# Shaping a minibinder for a stress-response A/B barrel protein

The surface this binder covers is a helical stretch and the strand that follows it, where hydrophobic side chains lie among positively charged lysines and arginines. It belongs to a stress-response A/B barrel domain-containing protein.

The target sequence: MARIVHVVLFQFKSETPESERKELSQKMLRLKTSCIHPTLHRPYITSSVGGLDNSIEGSQDGFTHAFVVEFESQQDRDYYVRHDPAHKAFVSEAMPRLARAHIVDFVPGEL

The starting design, a helical minibinder of 94 residues: SEFERLAEIARENPDALSPAEAKDFMMGLYAEENLAEIIEELGEDGQRILLRKLLEEVGDPDFFDFYVRSLLSRIEDPEIRARFRRAGEEVAAQ

Predicted complex (target, then binder):
């Protein structure tokens, strides 16, 4: 069973107020506690961190926020993406406020 | 509901939806448990019509790609997913 790291970059639409950007970012982080395993009935996200970009290289390409979410298995990541009702509700709320999102997943150490 | 009204029109005559309505339908579809069945019922022509209207409405090819990929991520049936992906790629190439 290979751990999955799920990296999400958000660019909020320019018209999305800063207060809404902060609120949605906090909701994204709260998914760690609100996403519940369908059979074990407990949280299955093992780590979730994120924040406002503060990079210095100037290579962020308009992305404003980044999040790193970890799962113990591909099966947990697949459930999160396809079925989890808390994740689904979050994405439905966030999507109209986003101009773009990029997602990259990897297994740590697989190069 | 508004989604159910749009879905009925999309199934029967997708050309009747405005680009704004097509966007509202596609965004509402993300939340539906039976989205794969709804997409398959649209058929190949209906999918292309609605995707073209979505692209027209959003204008930004990156945002279009994000919407399409978000829907694809919720489709487990590989044949339905592949057909919908192809429709999105064809629309984006125009």
């Amino acid at each position: 069973m290979a751990r999955i790291v799920h990296v999400v970059l958000f660019q909020f639409k320019s018209e999305t107020p800063e207060s809404e950007r902060k609120e949605l970012s906090q909701k994204m982080l709260r998914l760690k506690t609100s996403c519940i395993h369908p059979t074990l009935h407990r949280p299955y996200i093992t780590s979730s961190v994120g924040g406002l970009d503060n990079s210095i290289e100037g290579s962020q390409d308009g992305f404003t926020h980044a999040f790193v979410v970890e799962f113990e298995s591909q099966q947990d990541r697949d459930y999160y993406v396809r079925h989890d009702p808390a994740h689904k509700a979050f994405v439905s709320e966030a999507m109209p406020r986003l101009a773009r999102a990029h997602i990259v997943d990897f297994v740590p150490g697989e190069l | 509901s508004e989604f159910e009204r749009l879905a009925e029109i999309a199934r029967e005559n997708p050309d009747a939806l405005s680009p704004a309505e097509a966007k509202d339908f596609m965004m509402g579809l993300y939340a539906e448990e039976n989205l794969a069945e709804i997409i398959e019922e649209l058929g190949e022509d209906g999918q292309r019509i609605l995707l073209r209207k979505l692209l027209e409405e959003v204008g930004d090819p990156d945002f279009f790609d994000f919407y399409v990929r978000s829907l694809l991520s919720r489709i487990e049936d590989p044949e339905i997913r592949a057909r919908f992906r192809r429709a999105g790629e064809e629309v984006a190439a125009q």

Every verdict on binding here, like every structure, comes from computation rather than measurement. Each design makes one change to the running best and is compared with it.

## p.Phe63Tyr

The binder's Phe63, in helix 5, rests against the target's Lys13, Leu98 and Ala99. Does p.Phe63Tyr favour binding or disfavour it? The prediction strongly disfavours it, and the starting design remains the running best.

The variant cannot be placed reliably on the target, so no contacts explain the cost of the added hydroxyl.

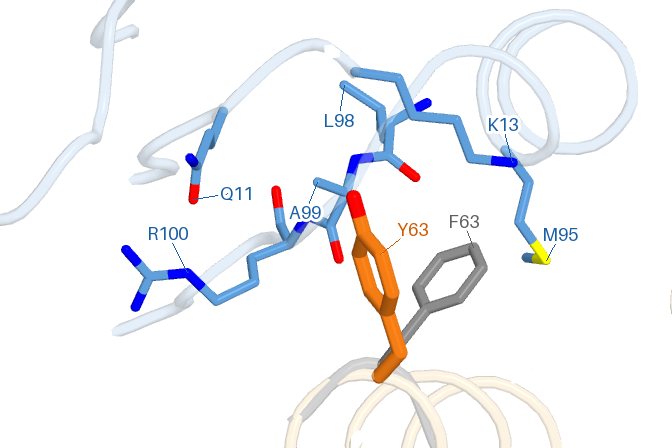
The p.Phe63Tyr variant is laid onto the earlier pose, with the old side chain gray, the new one orange, and target Gln11, Lys13, Met95, Leu98, Ala99 and Arg100 blue. Here and below, any dashes link polar atoms that lie close in one sampled model; the text counts only contacts that most of the models share.

## p.Arg81Tyr

In binder helix 6, Arg81 sits near another positive charge, the target's Arg82. Does p.Arg81Tyr damage the interface? No, predicted binding holds about level, and the change is not kept.

Tyrosine makes no lasting contact with the target. Any repulsion between the two arginines seems to cost little.

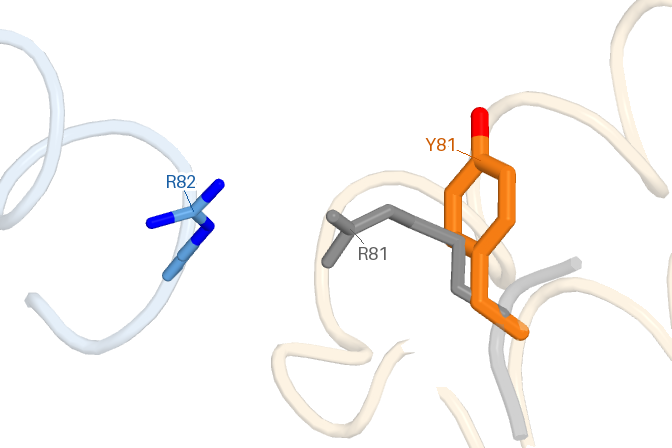
The p.Arg81Tyr change is shown with target Arg82.

## p.Ser73Glu

Ser73, in binder helix 5, only brushes the target's Val81 and Arg82. Is p.Ser73Glu predicted to strengthen or weaken binding? To weaken it greatly, so serine stays.

No dependable bound arrangement emerges. An acid near an arginine looks attractive, but the larger side chain may not fit here.

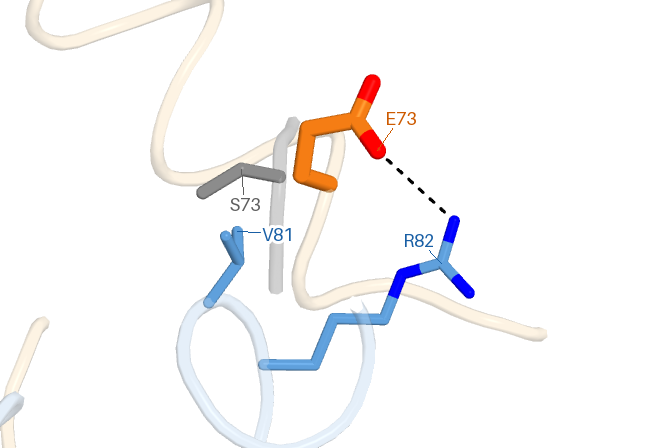
The p.Ser73Glu change appears beside target Val81 and Arg82.

## p.Ser73Gly

Glycine removes the small side chain with which binder Ser73 grazes target Val81 and Arg82. Does p.Ser73Gly improve recognition of the target? No, predicted recognition is essentially unaffected, and serine stays.

Gly73 hydrogen-bonds to the target's Arg82 through its own backbone. The serine hydroxyl appears dispensable.

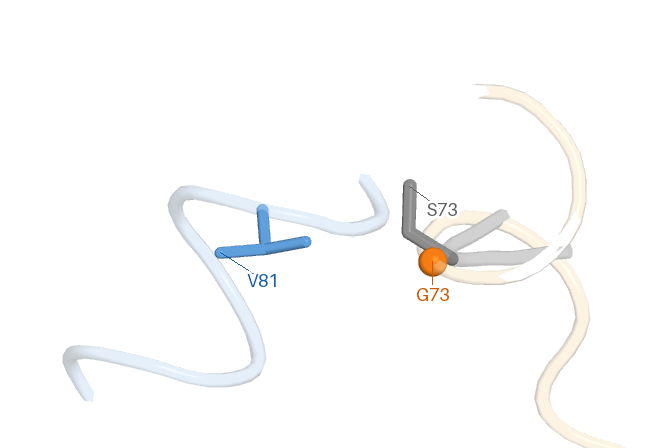
The p.Ser73Gly change is drawn with target Val81.

## p.Glu33Asp

From a binder loop, Glu33 makes only glancing contact with the target's Lys88. Does p.Glu33Asp favour binding or disfavour it? It favours predicted binding, and this design becomes the running best.

Asp33 forms a salt bridge with Lys88, and binder Tyr30 gains a contact with target Ser92. Aspartate carries the same charge on a chain one carbon shorter, which probably holds it in a better place to meet the lysine.

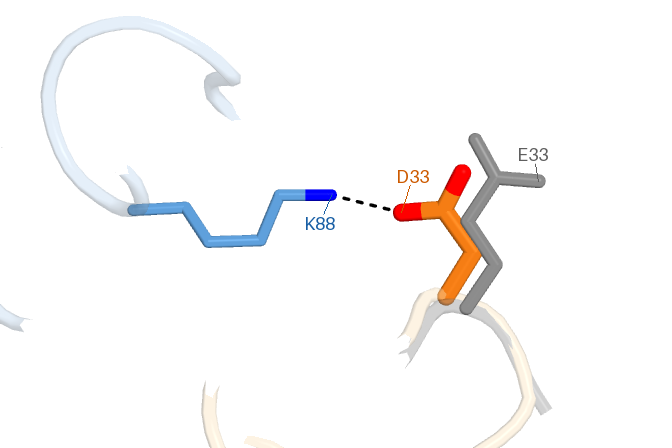
The p.Glu33Asp change is shown with target Lys88.

## p.Tyr67Leu

Tyr67, in binder helix 5, lies against the target's Met95. Does p.Tyr67Leu harm the interface? No, binding is predicted to benefit, and Leu67 joins Asp33 in the running best.

Leucine touches the same methionine, so the contacts alone do not explain the gain. A compact, helix-friendly hydrophobic residue may fit more comfortably than a bulky ring with a polar tip.

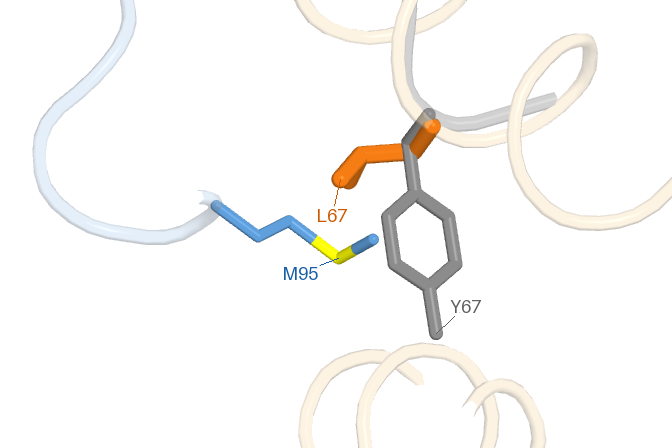
The p.Tyr67Leu change appears beside target Met95.

## p.Met27Leu

In the running best, Met27 of binder helix 2 touches the target's Met95 and Pro96. Is p.Met27Leu expected to strengthen or weaken binding? To weaken it, so methionine is retained.

Leu27 keeps the contact with Met95 but loses Pro96. Its shorter, branched chain probably lacks the reach to cover both.

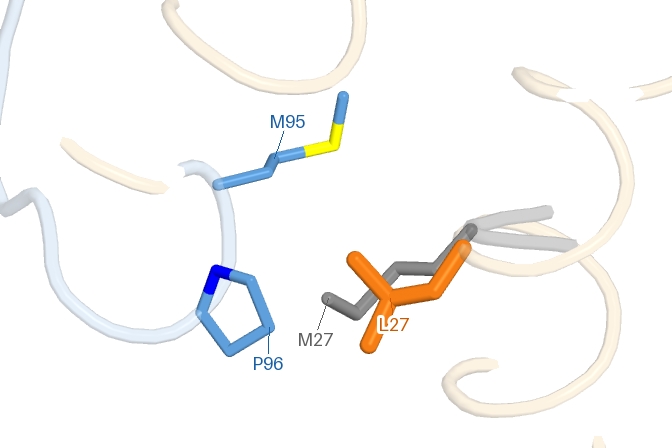
The p.Met27Leu change is drawn with target Met95 and Pro96.

## p.Arg74Gln

Arg74, in binder helix 5, hydrogen-bonds to the backbone of target Arg82 and leans on target Lys88 despite their like charges. Does p.Arg74Gln improve recognition? No, predicted recognition worsens sharply, and arginine stays.

Gln74 hydrogen-bonds to the target's Lys88 and Val81 backbone, and binder Tyr30 gains a backbone hydrogen bond to Lys88. However, that lysine loses its salt bridge with binder Asp33 and its hydrogen bond to the backbone of binder Ala31. The new bonds apparently cannot replace the network that arginine supports.

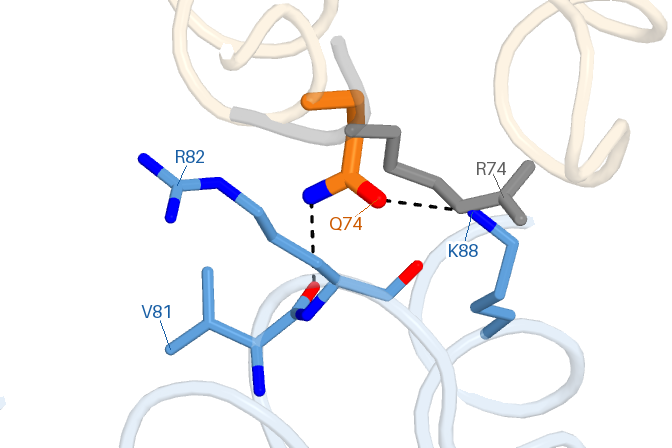
The p.Arg74Gln change is shown with target Val81, Arg82 and Lys88.

## p.Tyr30Thr

Tyr30, in binder helix 2, spreads across the target's Lys88, Val91 and Met95. Does p.Tyr30Thr favour binding or disfavour it? It heavily disfavours computed binding and is dropped.

The binder's position on the target becomes uncertain. Threonine is probably too small to cover the surface under the ring, and it is also less suited to a helix.

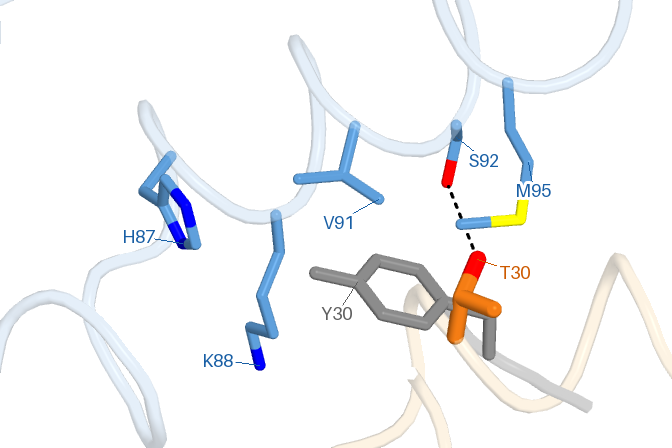
The p.Tyr30Thr change appears among target His87, Lys88, Val91, Ser92 and Met95.

## p.Ser73Met

Methionine puts a long hydrophobic chain where binder Ser73 skims target Val81 and Arg82. Does p.Ser73Met damage the interface? Yes, predicted binding suffers badly, and serine stays.

Met73 settles against both residues, but binder Phe63 loses target Lys13, binder Phe66 loses target Met95, and binder Lys23 comes near the like charge of Lys13. Extra bulk may shift the whole binder, which fits glutamate faring poorly and glycine being tolerated.

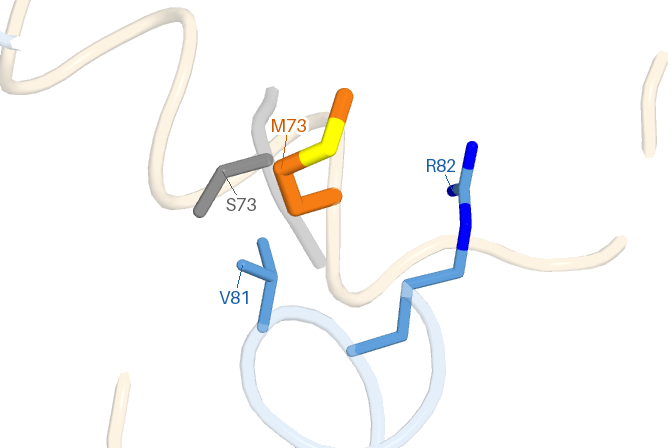
The p.Ser73Met change is drawn with target Val81 and Arg82.

## p.Lys53Arg

Lys53, in binder helix 4, has no consistent contact with the target. Is p.Lys53Arg predicted to strengthen or weaken binding? Neither; it stays about the same, and the running best stands.

Arginine finds no partner on the target either. Keeping the charge at a site away from the interface presumably alters little.

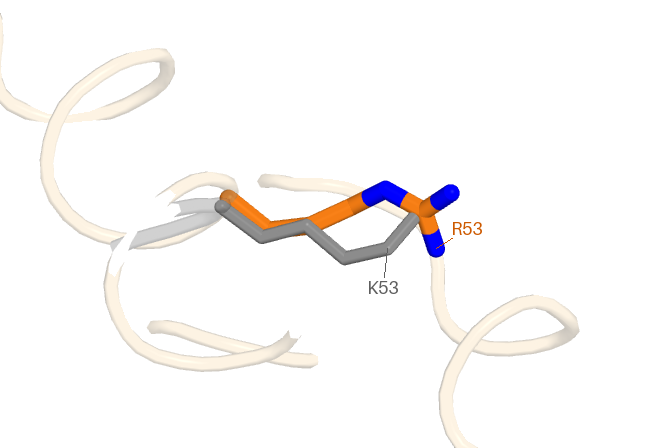
The p.Lys53Arg change is shown with no target residue near enough to draw.

## p.Glu76Tyr

Glu76, in the loop after binder helix 5, lies against the target's Arg82. Does p.Glu76Tyr improve recognition? No, modelled recognition is far worse, so glutamate remains.

Tyrosine still touches Arg82. The loss may reflect the missing negative charge beside that arginine, although the glutamate is not modelled as forming a salt bridge.

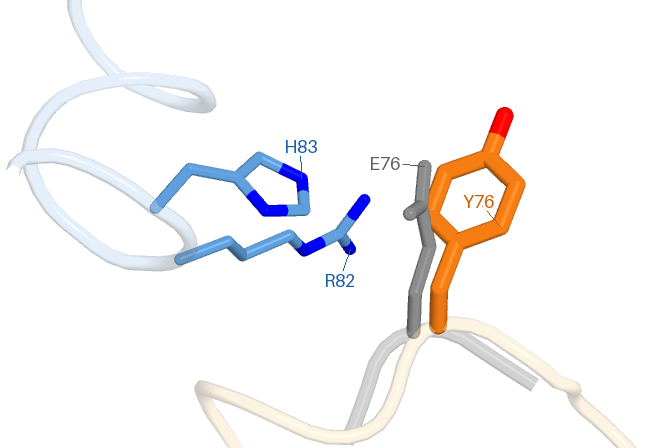
The p.Glu76Tyr change appears beside target Arg82 and His83.

## p.Glu76Leu

Leucine offers a purely hydrophobic side chain where binder Glu76 meets target Arg82. Does p.Glu76Leu favour binding or disfavour it? The prediction disfavours it by a wide margin, and glutamate stays.

Leu76 touches both Arg82 and His83 of the target. With two uncharged replacements faring poorly, charge seems to matter more here than added packing.

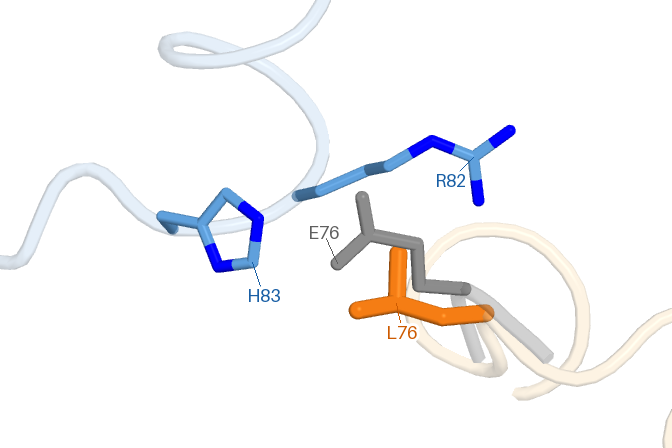
The p.Glu76Leu change is drawn with target Arg82 and His83.

## p.Phe63Tyr alongside Asp33 and Leu67

Binder Phe63 still rests on target Lys13, Leu98 and Ala99, now in a design carrying Asp33 and Leu67. Does p.Phe63Tyr hurt this interface? No, predicted binding benefits, and this design becomes the running best.

Tyr63 keeps those contacts and adds a hydrogen bond to the backbone of target Met95. The same change fares far worse in the starting design, so context matters. Leu67, a helical turn away in the binder, may leave room that Tyr67 does not, though no design separates its effect from that of Asp33.

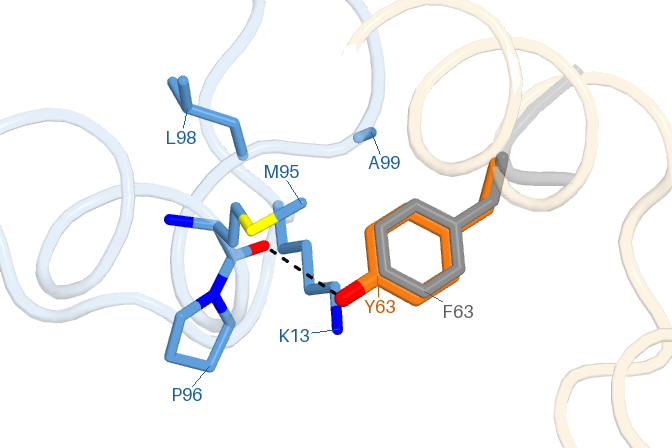
The p.Phe63Tyr change is shown with target Lys13, Met95, Pro96, Leu98 and Ala99.

## p.Arg74Glu

Glutamate reverses the charge of binder Arg74, which bonds to the target's Arg82 backbone and lies along its Lys88. Is p.Arg74Glu predicted to strengthen or weaken binding? To weaken it severely, so arginine stays.

No trustworthy placement is found. As with glutamine, losing arginine's reach and backbone hydrogen bond probably outweighs any relief of charge repulsion.

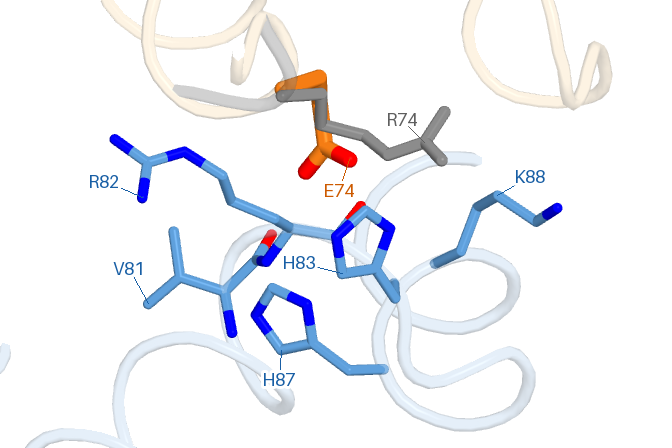
The p.Arg74Glu variant is laid onto the earlier pose, with target Val81, Arg82, His83, His87 and Lys88.

## p.Arg81Glu

Binder Arg81 remains close to the like charge of target Arg82. Does reversing its charge with p.Arg81Glu improve recognition? No, predicted recognition is much the same, and the change is not carried forward.

Glutamate, like tyrosine, forms no stable contact with the target, suggesting that this position is peripheral.

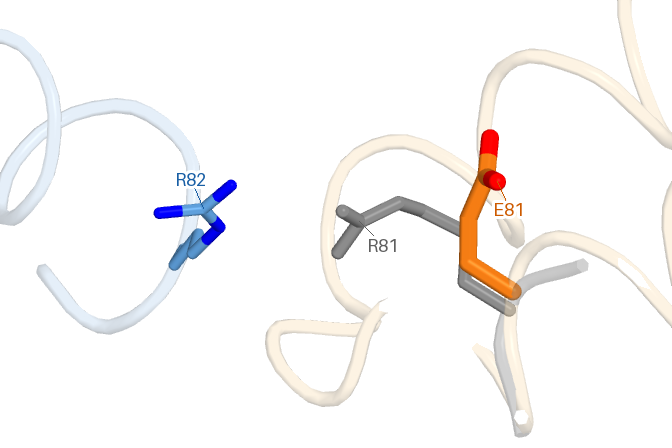
The p.Arg81Glu change appears with target Arg82.

## p.Leu67Lys

Leu67, in binder helix 5, sits against the target's Met95. Does p.Leu67Lys favour binding or disfavour it? It strongly disfavours predicted binding, and leucine is kept.

The variant has no reliable bound structure. Burying a charge against methionine is likely costly.

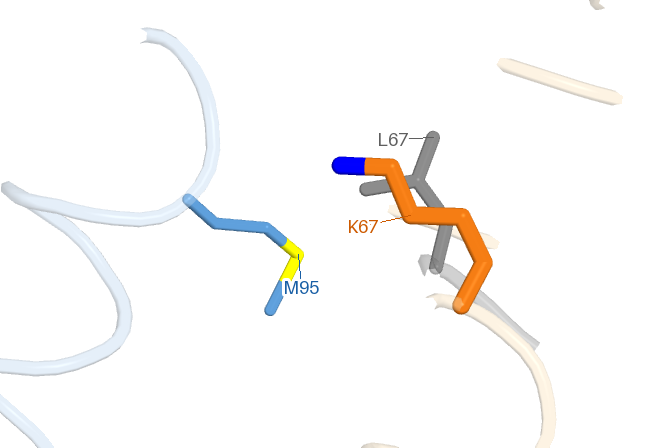
The p.Leu67Lys change is drawn with target Met95.

## p.Glu33Asp/p.Phe63Tyr/p.Tyr67Leu

The best design overall carries p.Glu33Asp/p.Phe63Tyr/p.Tyr67Leu. Its predicted binding is far better than that of the starting design, and its interface is modelled with confidence.

Its sequence: SEFERLAEIARENPDALSPAEAKDFMMGLYAEDNLAEIIEELGEDGQRILLRKLLEEVGDPDYFDFLVRSLLSRIEDPEIRARFRRAGEEVAAQ

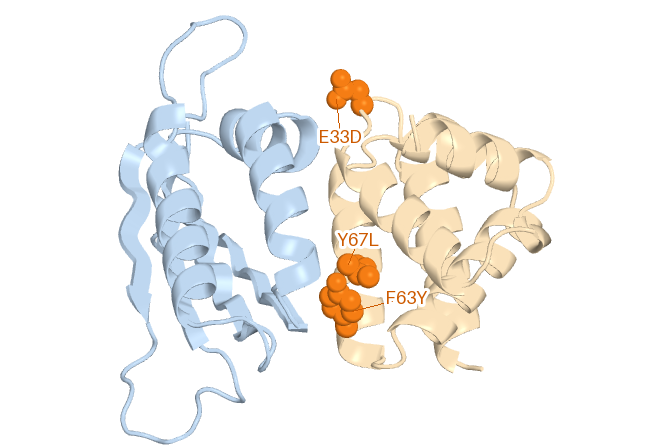
The whole final complex shows the target in pale blue and the binder in pale orange, with side chains that differ from the start as orange spheres.

## What this target wants from a binder

The predictions favour hydrophobic cover around the target's Met95. On the binder, that means a long, flexible Met27, an aromatic Tyr30 and a compact Leu67. Binder Tyr63 adds a hydrogen bond to the target backbone, but is favoured only in the design that already has Asp33 and Leu67. Binder Asp62 and Phe66 contact the target's strand, though neither is varied.

Around the target's charges, the predictions favour binder Asp33 facing Lys88, binder Glu76 beside Arg82, and binder Arg74 reaching the Arg82 backbone. Binder position 73 does best when small, while positions 53 and 81 tolerate the changes tried.

In the binder, they argue against shortening the side chain at 27, removing the ring at 30, placing lysine at 67, adding bulk at 73, replacing the arginine at 74 and giving up the acid at 76.